# Minibinder variants against bacterial transaldolase

Target, bacterial transaldolase: MRNLNVQVFADGADIEEMKKAYQNKEVDGFTTNPSLMKKAGVTDYKTFAEEVVKAIPDASISFEVFADDMETMSKEAEILKQYGENVFVKIPVVNTKGESMIPLIKQLSSNNVKVNITAVYTIEQVKEIVEAIKPGVESYVSVFAGRIADTGVDPLPLMKEAEKVCHSKDGVKLLWASCRELFNVVQADEIGVDIITCPKDVVAKVPNIGRDVNELSVDTVEGFAKDIKASGLSIL

Starting binder: QTLAEQLAEQGMTPDQIFIQMQFRAYNAVPDDGLDSDDDGDDADGDANGDAGNPNSLRSRHRRAATAAYDEFFRLLQ

A model of the two together, with the target as the first chain:
Amino acid sequence: MRNLNVQVFADGADIEEMKKAYQNKEVDGFTTNPSLMKKAGVTDYKTFAEEVVKAIPDASISFEVFADDMETMSKEAEILKQYGENVFVKIPVVNTKGESMIPLIKQLSSNNVKVNITAVYTIEQVKEIVEAIKPGVESYVSVFAGRIADTGVDPLPLMKEAEKVCHSKDGVKLLWASCRELFNVVQADEIGVDIITCPKDVVAKVPNIGRDVNELSVDTVEGFAKDIKASGLSIL
Amino acid sequence: QTLAEQLAEQGMTPDQIFIQMQFRAYNAVPDDGLDSDDDGDDADGDANGDAGNPNSLRSRHRRAATAAYDEFFRLLQ
Repeated sequence: MRNLNVQVFADGADIEEMKKAYQNKEVDGFTTNPSLMKKAGVTDYKTFAEEVVKAIPDASISFEVFADDMETMSKEAEILKQYGENVFVKIPVVNTKGESMIPLIKQLSSNNVKVNITAVYTIEQVKEIVEAIKPGVESYVSVFAGRIADTGVDPLPLMKEAEKVCHSKDGVKLLWASCRELFNVVQADEIGVDIITCPKDVVAKVPNIGRDVNELSVDTVEGFAKDIKASGLSIL
Repeated sequence: QTLAEQLAEQGMTPDQIFIQMQFRAYNAVPDDGLDSDDDGDDADGDANGDAGNPNSLRSRHRRAATAAYDEFFRLLQ
């Protein structure tokens, strides 16, 4: 397997999958959100959060706030951080009305709350976040590179500039979000991105980095031949 | 008996009740199937729309959580 400088996180909320990935050393940390927890069938937040942190005591875990206003988000953040020293509180850079969360980010960082600022799309947002963070407070800036790519825009120039801006402040790490394919892990690593968060199907492909592409033609044709044989189809 | 009172009887602290009520309200928002596609990005509903879309799944979830906060605070009066 190719040695990576980028940390690979798993994006998910299935506790058994998270435990397995942690125990097998498949990932370096985890990101969650309420929608992933709902999809995983979680109904008791306290039990989930306590069990996750107990199972994963020394790798980064991000939990996201629920509300849409700064006052409520602030109260949520104070409660969420108490689940563990390895907890980062995910805060969107704007709320659903487009209002900036920079004042909240500044307040939380000044109180040494480790934050993961999510839904970031622009270099101006990256600059504002980094300015708001207190030096030395470990913090993530999560740029939605895959969502940018979904607009037909190459995210790499933005990610390269974001790397410089994040690394200009002690404790700030750049996170590549919206990972779409294994190659994004390689791109993130080459740029010097600190973290990439990946769905489980991409995490499963990480061992394929460096696989000899000269073998793929035969492997592919062997697969086609197997499918044809299993189907019973014949031209002759 | 209110949900907050039920959770308190189960031994939850006010902070735990606060989070649980927010999460329960979040979970009650209907999923119309289009918003639930698991494409593996930061999946808090960003595939449903962007900031500023009041009808996106993300907006609906966050409004539900905010409404639960307002109800919880009112009941503490």

Every structure and every effect on binding described here is computed rather than measured.

## Round 1

Binder Gln20 and Gln22, on helix 2, both go to Tyr, and Thr66, on helix 3, to Leu. On the target, the first hydrogen-bonds to the Thr43 and Tyr45 backbone, the second rests against Phe66, and the third bonds to the Asp68 backbone.

The predicted complex is far looser than with the starting binder, which remains the running best. No reliable placement emerges, possibly because the replacements cannot reproduce those backbone bonds.

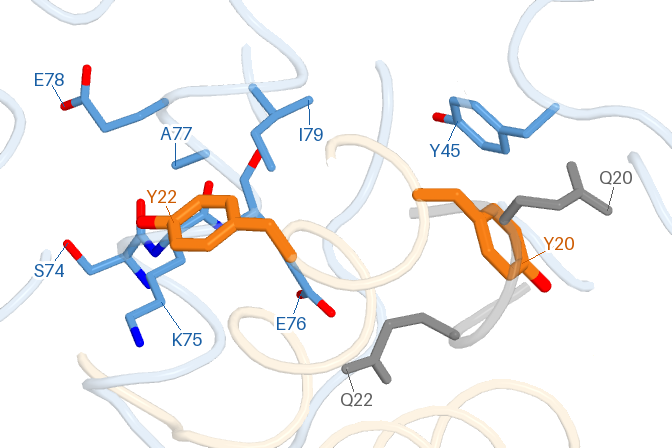
Gln20 to Tyr and Gln22 to Tyr, overlaid on the earlier pose, with old side chains gray, new ones orange and target residues, including Tyr45 and Glu76, blue. These views use one predicted model apiece and draw its polar contacts as dashes; some don't hold up in repeat predictions, and the text doesn't count them.

## Round 2

Binder Phe23 goes to Gly, and loop residues Asp41 and Asp46 to Ala. The ring, on helix 2, sits among target Met37, Val42, Thr43, Tyr45 and Phe66. Asp41 pairs with target Arg147 and Arg180, and the Asp46 backbone bonds to Arg147.

As modeled, these mutations appear to impair binding severely. The bound arrangement is uncertain, but glycine probably empties a hydrophobic patch and destabilizes the helix, and the lost charges may contribute.

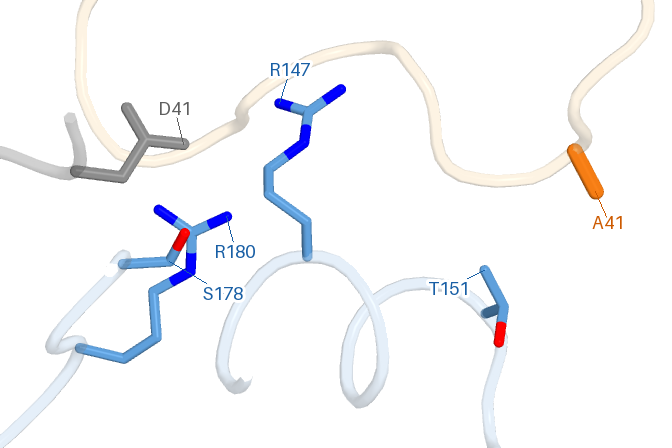
Asp41 to Ala, overlaid on the earlier pose, near target Arg147, Ser178 and Arg180.

## Round 3

Binder Gln20 goes to Val, Tyr26 to Thr and Arg62 to Phe. Gln20 makes the backbone bonds described above, and Tyr26 touches target Pro34, Ser35 and Phe66. Arg62, on helix 3, pairs with target Glu64 and bonds to the target backbone from Val65 to Ala67.

In a word, the prediction is worse, and by a wide margin. The binder cannot be placed with confidence. Losing so many polar anchors together is a plausible cause.

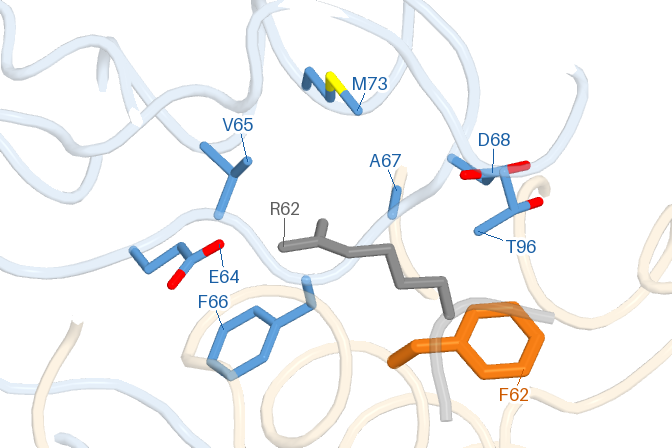
Arg62 to Phe, overlaid on the earlier pose, near target Glu64, Val65, Phe66 and Ala67.

## Round 4

Binder Met12, in the loop before helix 2, goes to Tyr. The methionine only grazes target Asp44.

Under this mutation, predicted affinity goes up, and the variant becomes the running best. Tyr12 hydrogen-bonds to target Asp44 and lies against both it and Lys46. A ring tipped with a hydroxyl probably suits this charged edge by supplying packing and a polar bond at once.

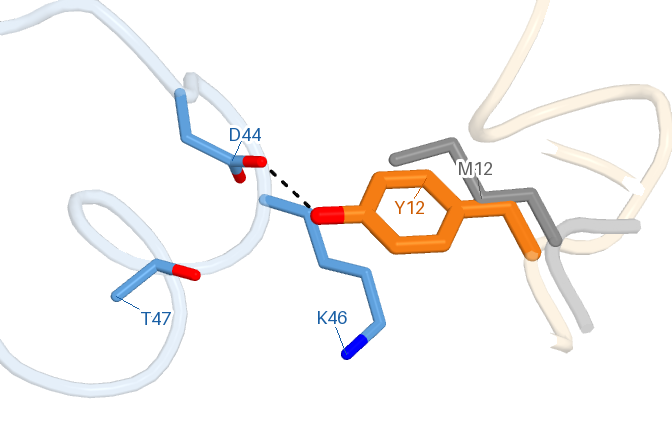
Met12 to Tyr beside target Asp44, Lys46 and Thr47.

## Round 5

Binder Asp42 goes to Lys and Ala51 to Ser in the long loop, and Ser59 to His on helix 3. Asp42 pairs with target Arg147 and bonds to Ser178. Ala51 brushes target Thr96, and Ser59 rests against it.

This mutant is classed as affinity-enhancing in the prediction and is carried forward. Lys42 only skims target Arg180, Ser51 has no stable partner, and His59 stays on Thr96. Binder Ile19 now reaches target Leu80, and binder Phe23 and Asn27 engage target Pro34, though hydrogen bonds disappear elsewhere. Better seating of helix 2 may explain the gain, but no single mutation can be credited.

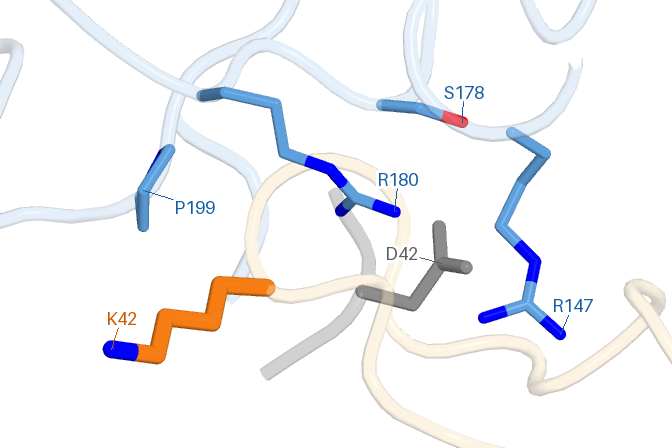
Asp42 to Lys near target Arg147, Ser178 and Arg180.

## Round 6

Binder Ile19 goes to Arg, Arg58 to Tyr and His59 to Ser. Ile19, on helix 2, nestles among target Tyr45, Phe66, Glu76, Ile79 and Leu80. Arg58 pairs with target Glu64, and His59 touches target Thr96.

The modeled complex is likely much looser than with the running best, and no dependable pose is found. A charge forced into a largely hydrophobic pocket is one suspect, and the lost salt bridge is another.

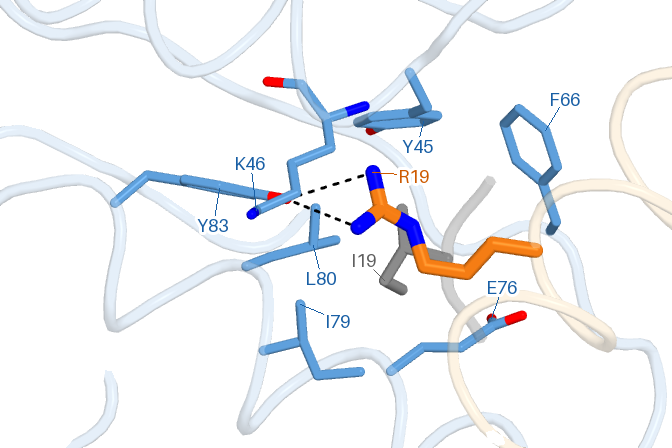
Ile19 to Arg among target Tyr45, Phe66, Ile79 and Leu80.

## Round 7

Binder Lys42 goes to Asp, and His59 and Tyr69, on helix 3, both go to Ala. On the target, the lysine skims Arg180, the histidine touches Thr96, and the tyrosine lies against Thr72 and Lys75.

The modeled combination appears to enhance binding and becomes the running best. Asp42 regains its salt bridge to target Arg147 and meets Phe144, Ala59 keeps Thr96, and Ala69 hardly reaches Thr72. The binder shifts, bringing its Phe18, Gln22 and Phe23 against target Thr72, Glu76 and Asp44, respectively, while the contacts gained in round 5 lapse. The restored charge pair and the new seating may both help.

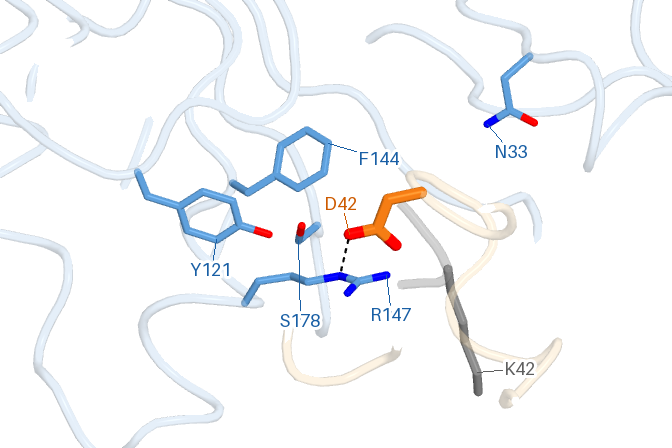
Lys42 to Asp near target Phe144 and Arg147, with the old binder overlaid on the new pose.

## Round 8

Binder Gln10 goes to Glu, Phe18 to Leu and Ala43 to Asp. Gln10, on helix 1, has no lasting target contact. Phe18 covers target Thr72, Lys75, Glu76 and Ile79, while Ala43, in the loop, grazes target Asn33, Ser35 and Lys39.

The one-word summary of this prediction is neutral, so the running best stands. Glu10 remains unengaged, and Leu18 only brushes Ile79. Asp43 pairs with target Lys90 and bonds to Thr118, but approaches the like-charged Glu64. New polar contacts may offset the lost packing.

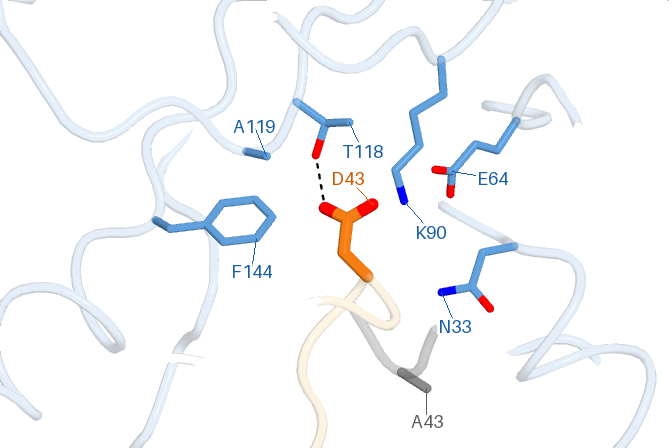
Ala43 to Asp near target Glu64, Lys90 and Thr118, with the old binder overlaid on the new pose.

## Round 9

Binder Ala4 goes to Met, Ala43 to Asp and Phe73 to Tyr. Ala4, on helix 1, has no regular partner, Ala43 makes only its glancing contacts, and Phe73, on helix 3, leans on target Lys75.

Under these mutations, computed affinity holds steady, and none is kept. Met4 stays unengaged, Asp43 this time merely grazes target Asn33, and Tyr73 adds a hydrogen bond to Lys75. That bond may be worth little in competition with water.

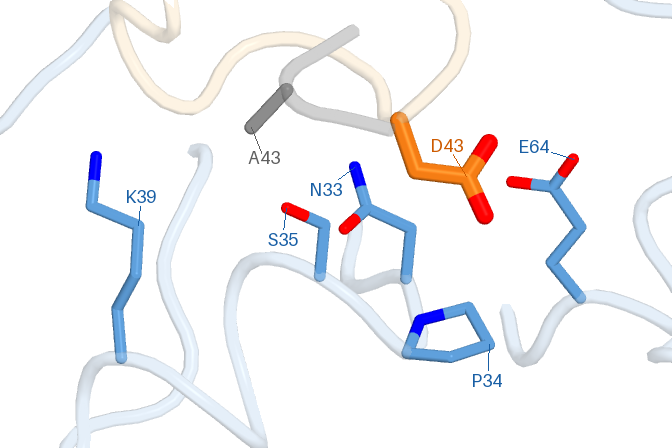
Ala43 to Asp near target Asn33, Ser35 and Lys39.

## Round 10

Binder Asp15, on helix 2, goes to Leu. The aspartate forms a salt bridge with target Lys75 and touches Ile79.

The prediction classes this mutant as strongly affinity-reducing. Leu15 still touches Ile79 but cannot pair with the lysine. Because the mutation comes alone, the lost charge pair is the likeliest cause, and polar contacts gained elsewhere do not compensate.

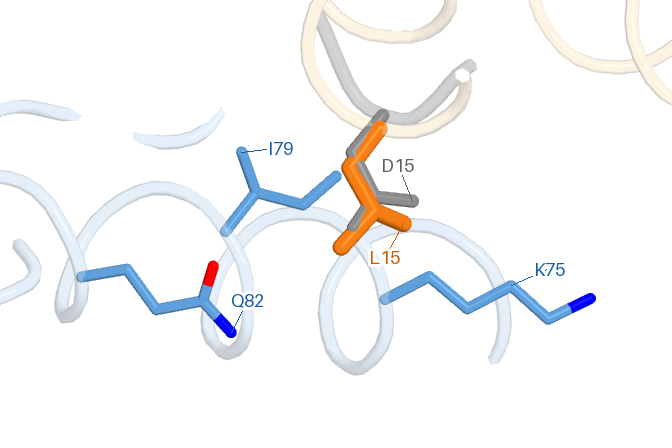
Asp15 to Leu beside target Lys75, Ile79 and Gln82.

## Round 11

Binder Asp46 goes to Glu, Arg58 to Lys and Ala69 to Ile. The Asp46 backbone bonds to target Arg147, Arg58 now rests on target Thr96, and Ala69 grazes target Thr72.

The complex is predicted to be far looser than with the running best. Ile69 meets Thr72 more fully, but Glu46 lets go and Lys58 scarcely reaches Thr96. Binder Phe18 loses target Thr72 and Glu76, and binder Asp42 loses target Phe144. These scattered losses may add up, although two of the mutations conserve charge.

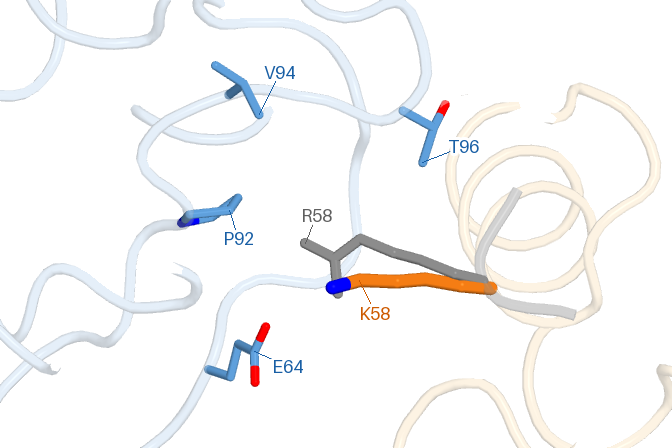
Arg58 to Lys near target Glu64 and Thr96.

## Round 12

Binder Phe23 goes to Trp, Asp39 to Ile and Ala65 to Gly. Phe23 fills its hydrophobic patch, Asp39 in the loop pairs with target Arg147 and Arg180, and Ala65 on helix 3 touches target Phe66.

Modeled together, these appear to impair binding. Trp23 stays in the patch and bonds to the target Val42 backbone, but Ile39 forfeits the salt bridges and Gly65 keeps only faint contact. Binder Ile19 also leaves Phe66. Those losses probably outweigh anything the larger ring adds.

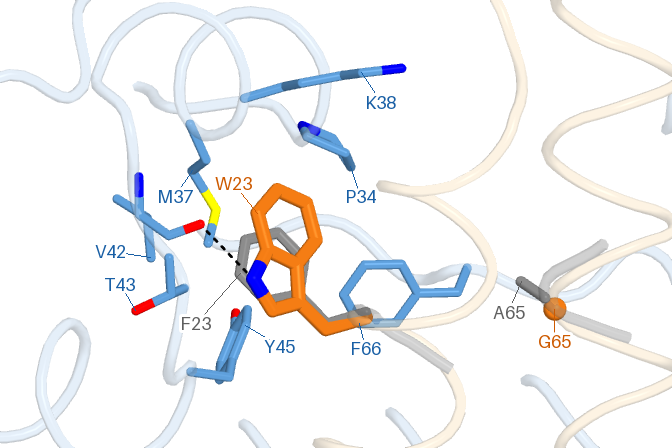
Phe23 to Trp and Ala65 to Gly near target Met37, Val42, Tyr45 and Phe66.

## Round 13

Binder His61, on helix 3, goes to Arg. The histidine hydrogen-bonds to target Lys38.

Neutral best sums up the predicted effect, and His61 stays. Arg61 bonds to target Ser35 instead, while bringing its positive charge close to Lys38. The contacts gained and lost seem to balance.

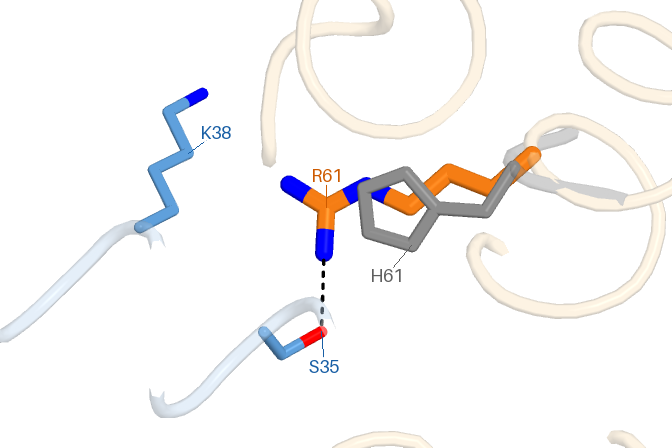
His61 to Arg beside target Ser35 and Lys38.

## Round 14

Binder Gln16 goes to Trp, Phe23 to Lys and Ala47 to Tyr. Gln16, on helix 2, touches target Lys46, Phe23 occupies its patch, and Ala47, in the loop, skims target Arg147.

Under this combination, expected affinity drops sharply. Trp16 adds target Tyr45 and Tyr83, Tyr47 bonds to target Glu64, and Lys23 retains most of the ring's neighbors. However, binder Ile19 loses target Phe66. Burying the lysine's charge may cost more than the added contacts return.

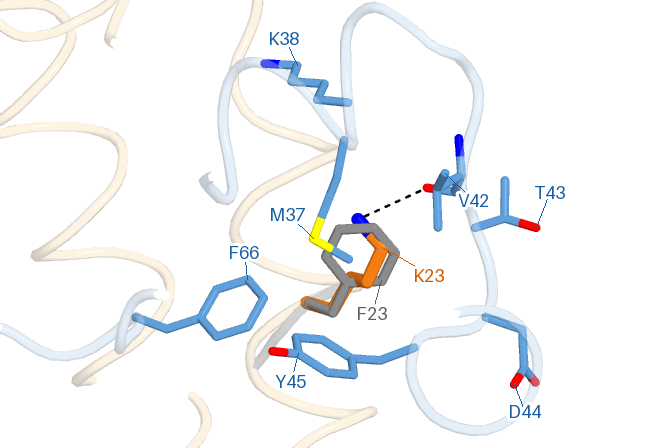
Phe23 to Lys among target Met37, Val42, Tyr45 and Phe66.

## Round 15

Binder Phe18 goes to Tyr, Phe23 to Met and Ala47 to Arg. On the target, the first spans Thr72, Lys75, Glu76 and Ile79, the second fills the patch beside Met37, and the third grazes Arg147.

The computed classification is affinity-reducing, so the running best stands. Tyr18 keeps only Lys75 and Ile79, Met23 misses Met37, and Arg47 gains nothing. Binder Ile19 again loses target Phe66, suggesting that thinner packing along helix 2 is responsible.

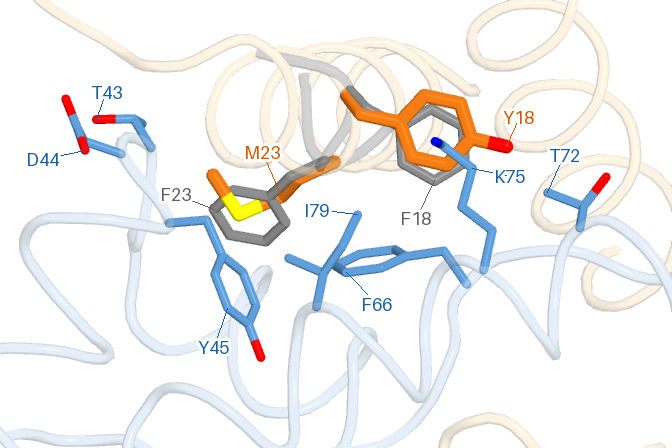
Phe23 to Met and Phe18 to Tyr near target Tyr45, Phe66, Lys75 and Ile79.

## The overall best design

The best design comes from round 7 and is predicted to bind far better than the start. Its net mutations are Met12 to Tyr, Ala51 to Ser, Ser59 to Ala and Tyr69 to Ala.

Final binder: QTLAEQLAEQGYTPDQIFIQMQFRAYNAVPDDGLDSDDDGDDADGDANGDSGNPNSLRARHRRAATAAADEFFRLLQ

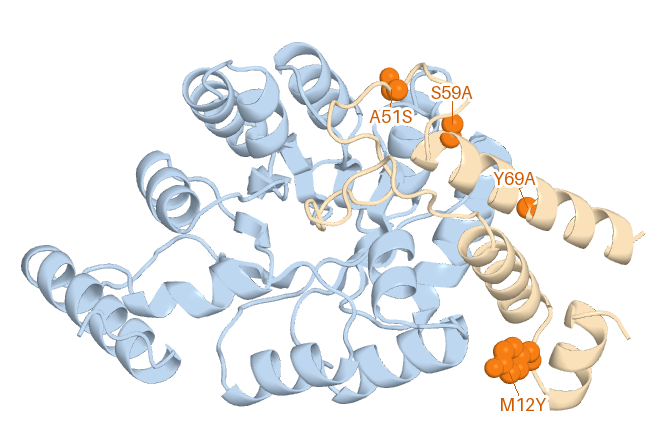
The final complex, with the target pale blue, the binder pale orange and side chains that differ from the start as orange spheres.

## What this target wants

The predictions favor a hydrophobic face on binder helix 2, with Phe18, Ile19 and Phe23 covering the surface formed by target Met37, Tyr45, Phe66 and Ile79. At its rim, single mutations give the clearest evidence: tyrosine at binder position 12 for target Asp44, and aspartate at 15 for target Lys75.

Combined mutations suggest keeping binder Gln20, Arg62 and Thr66 as hydrogen-bond partners for the target backbone, with Arg62 also pairing with target Glu64. They also favor an acidic loop, including binder Asp39, facing target Arg147 and Arg180. Alanine suffices at binder positions 59 and 69.

The predictions argue against positive charge at binder positions 19 and 23, glycine at the helical contacts, and nonpolar replacements for paired acids, even when new contacts appear elsewhere.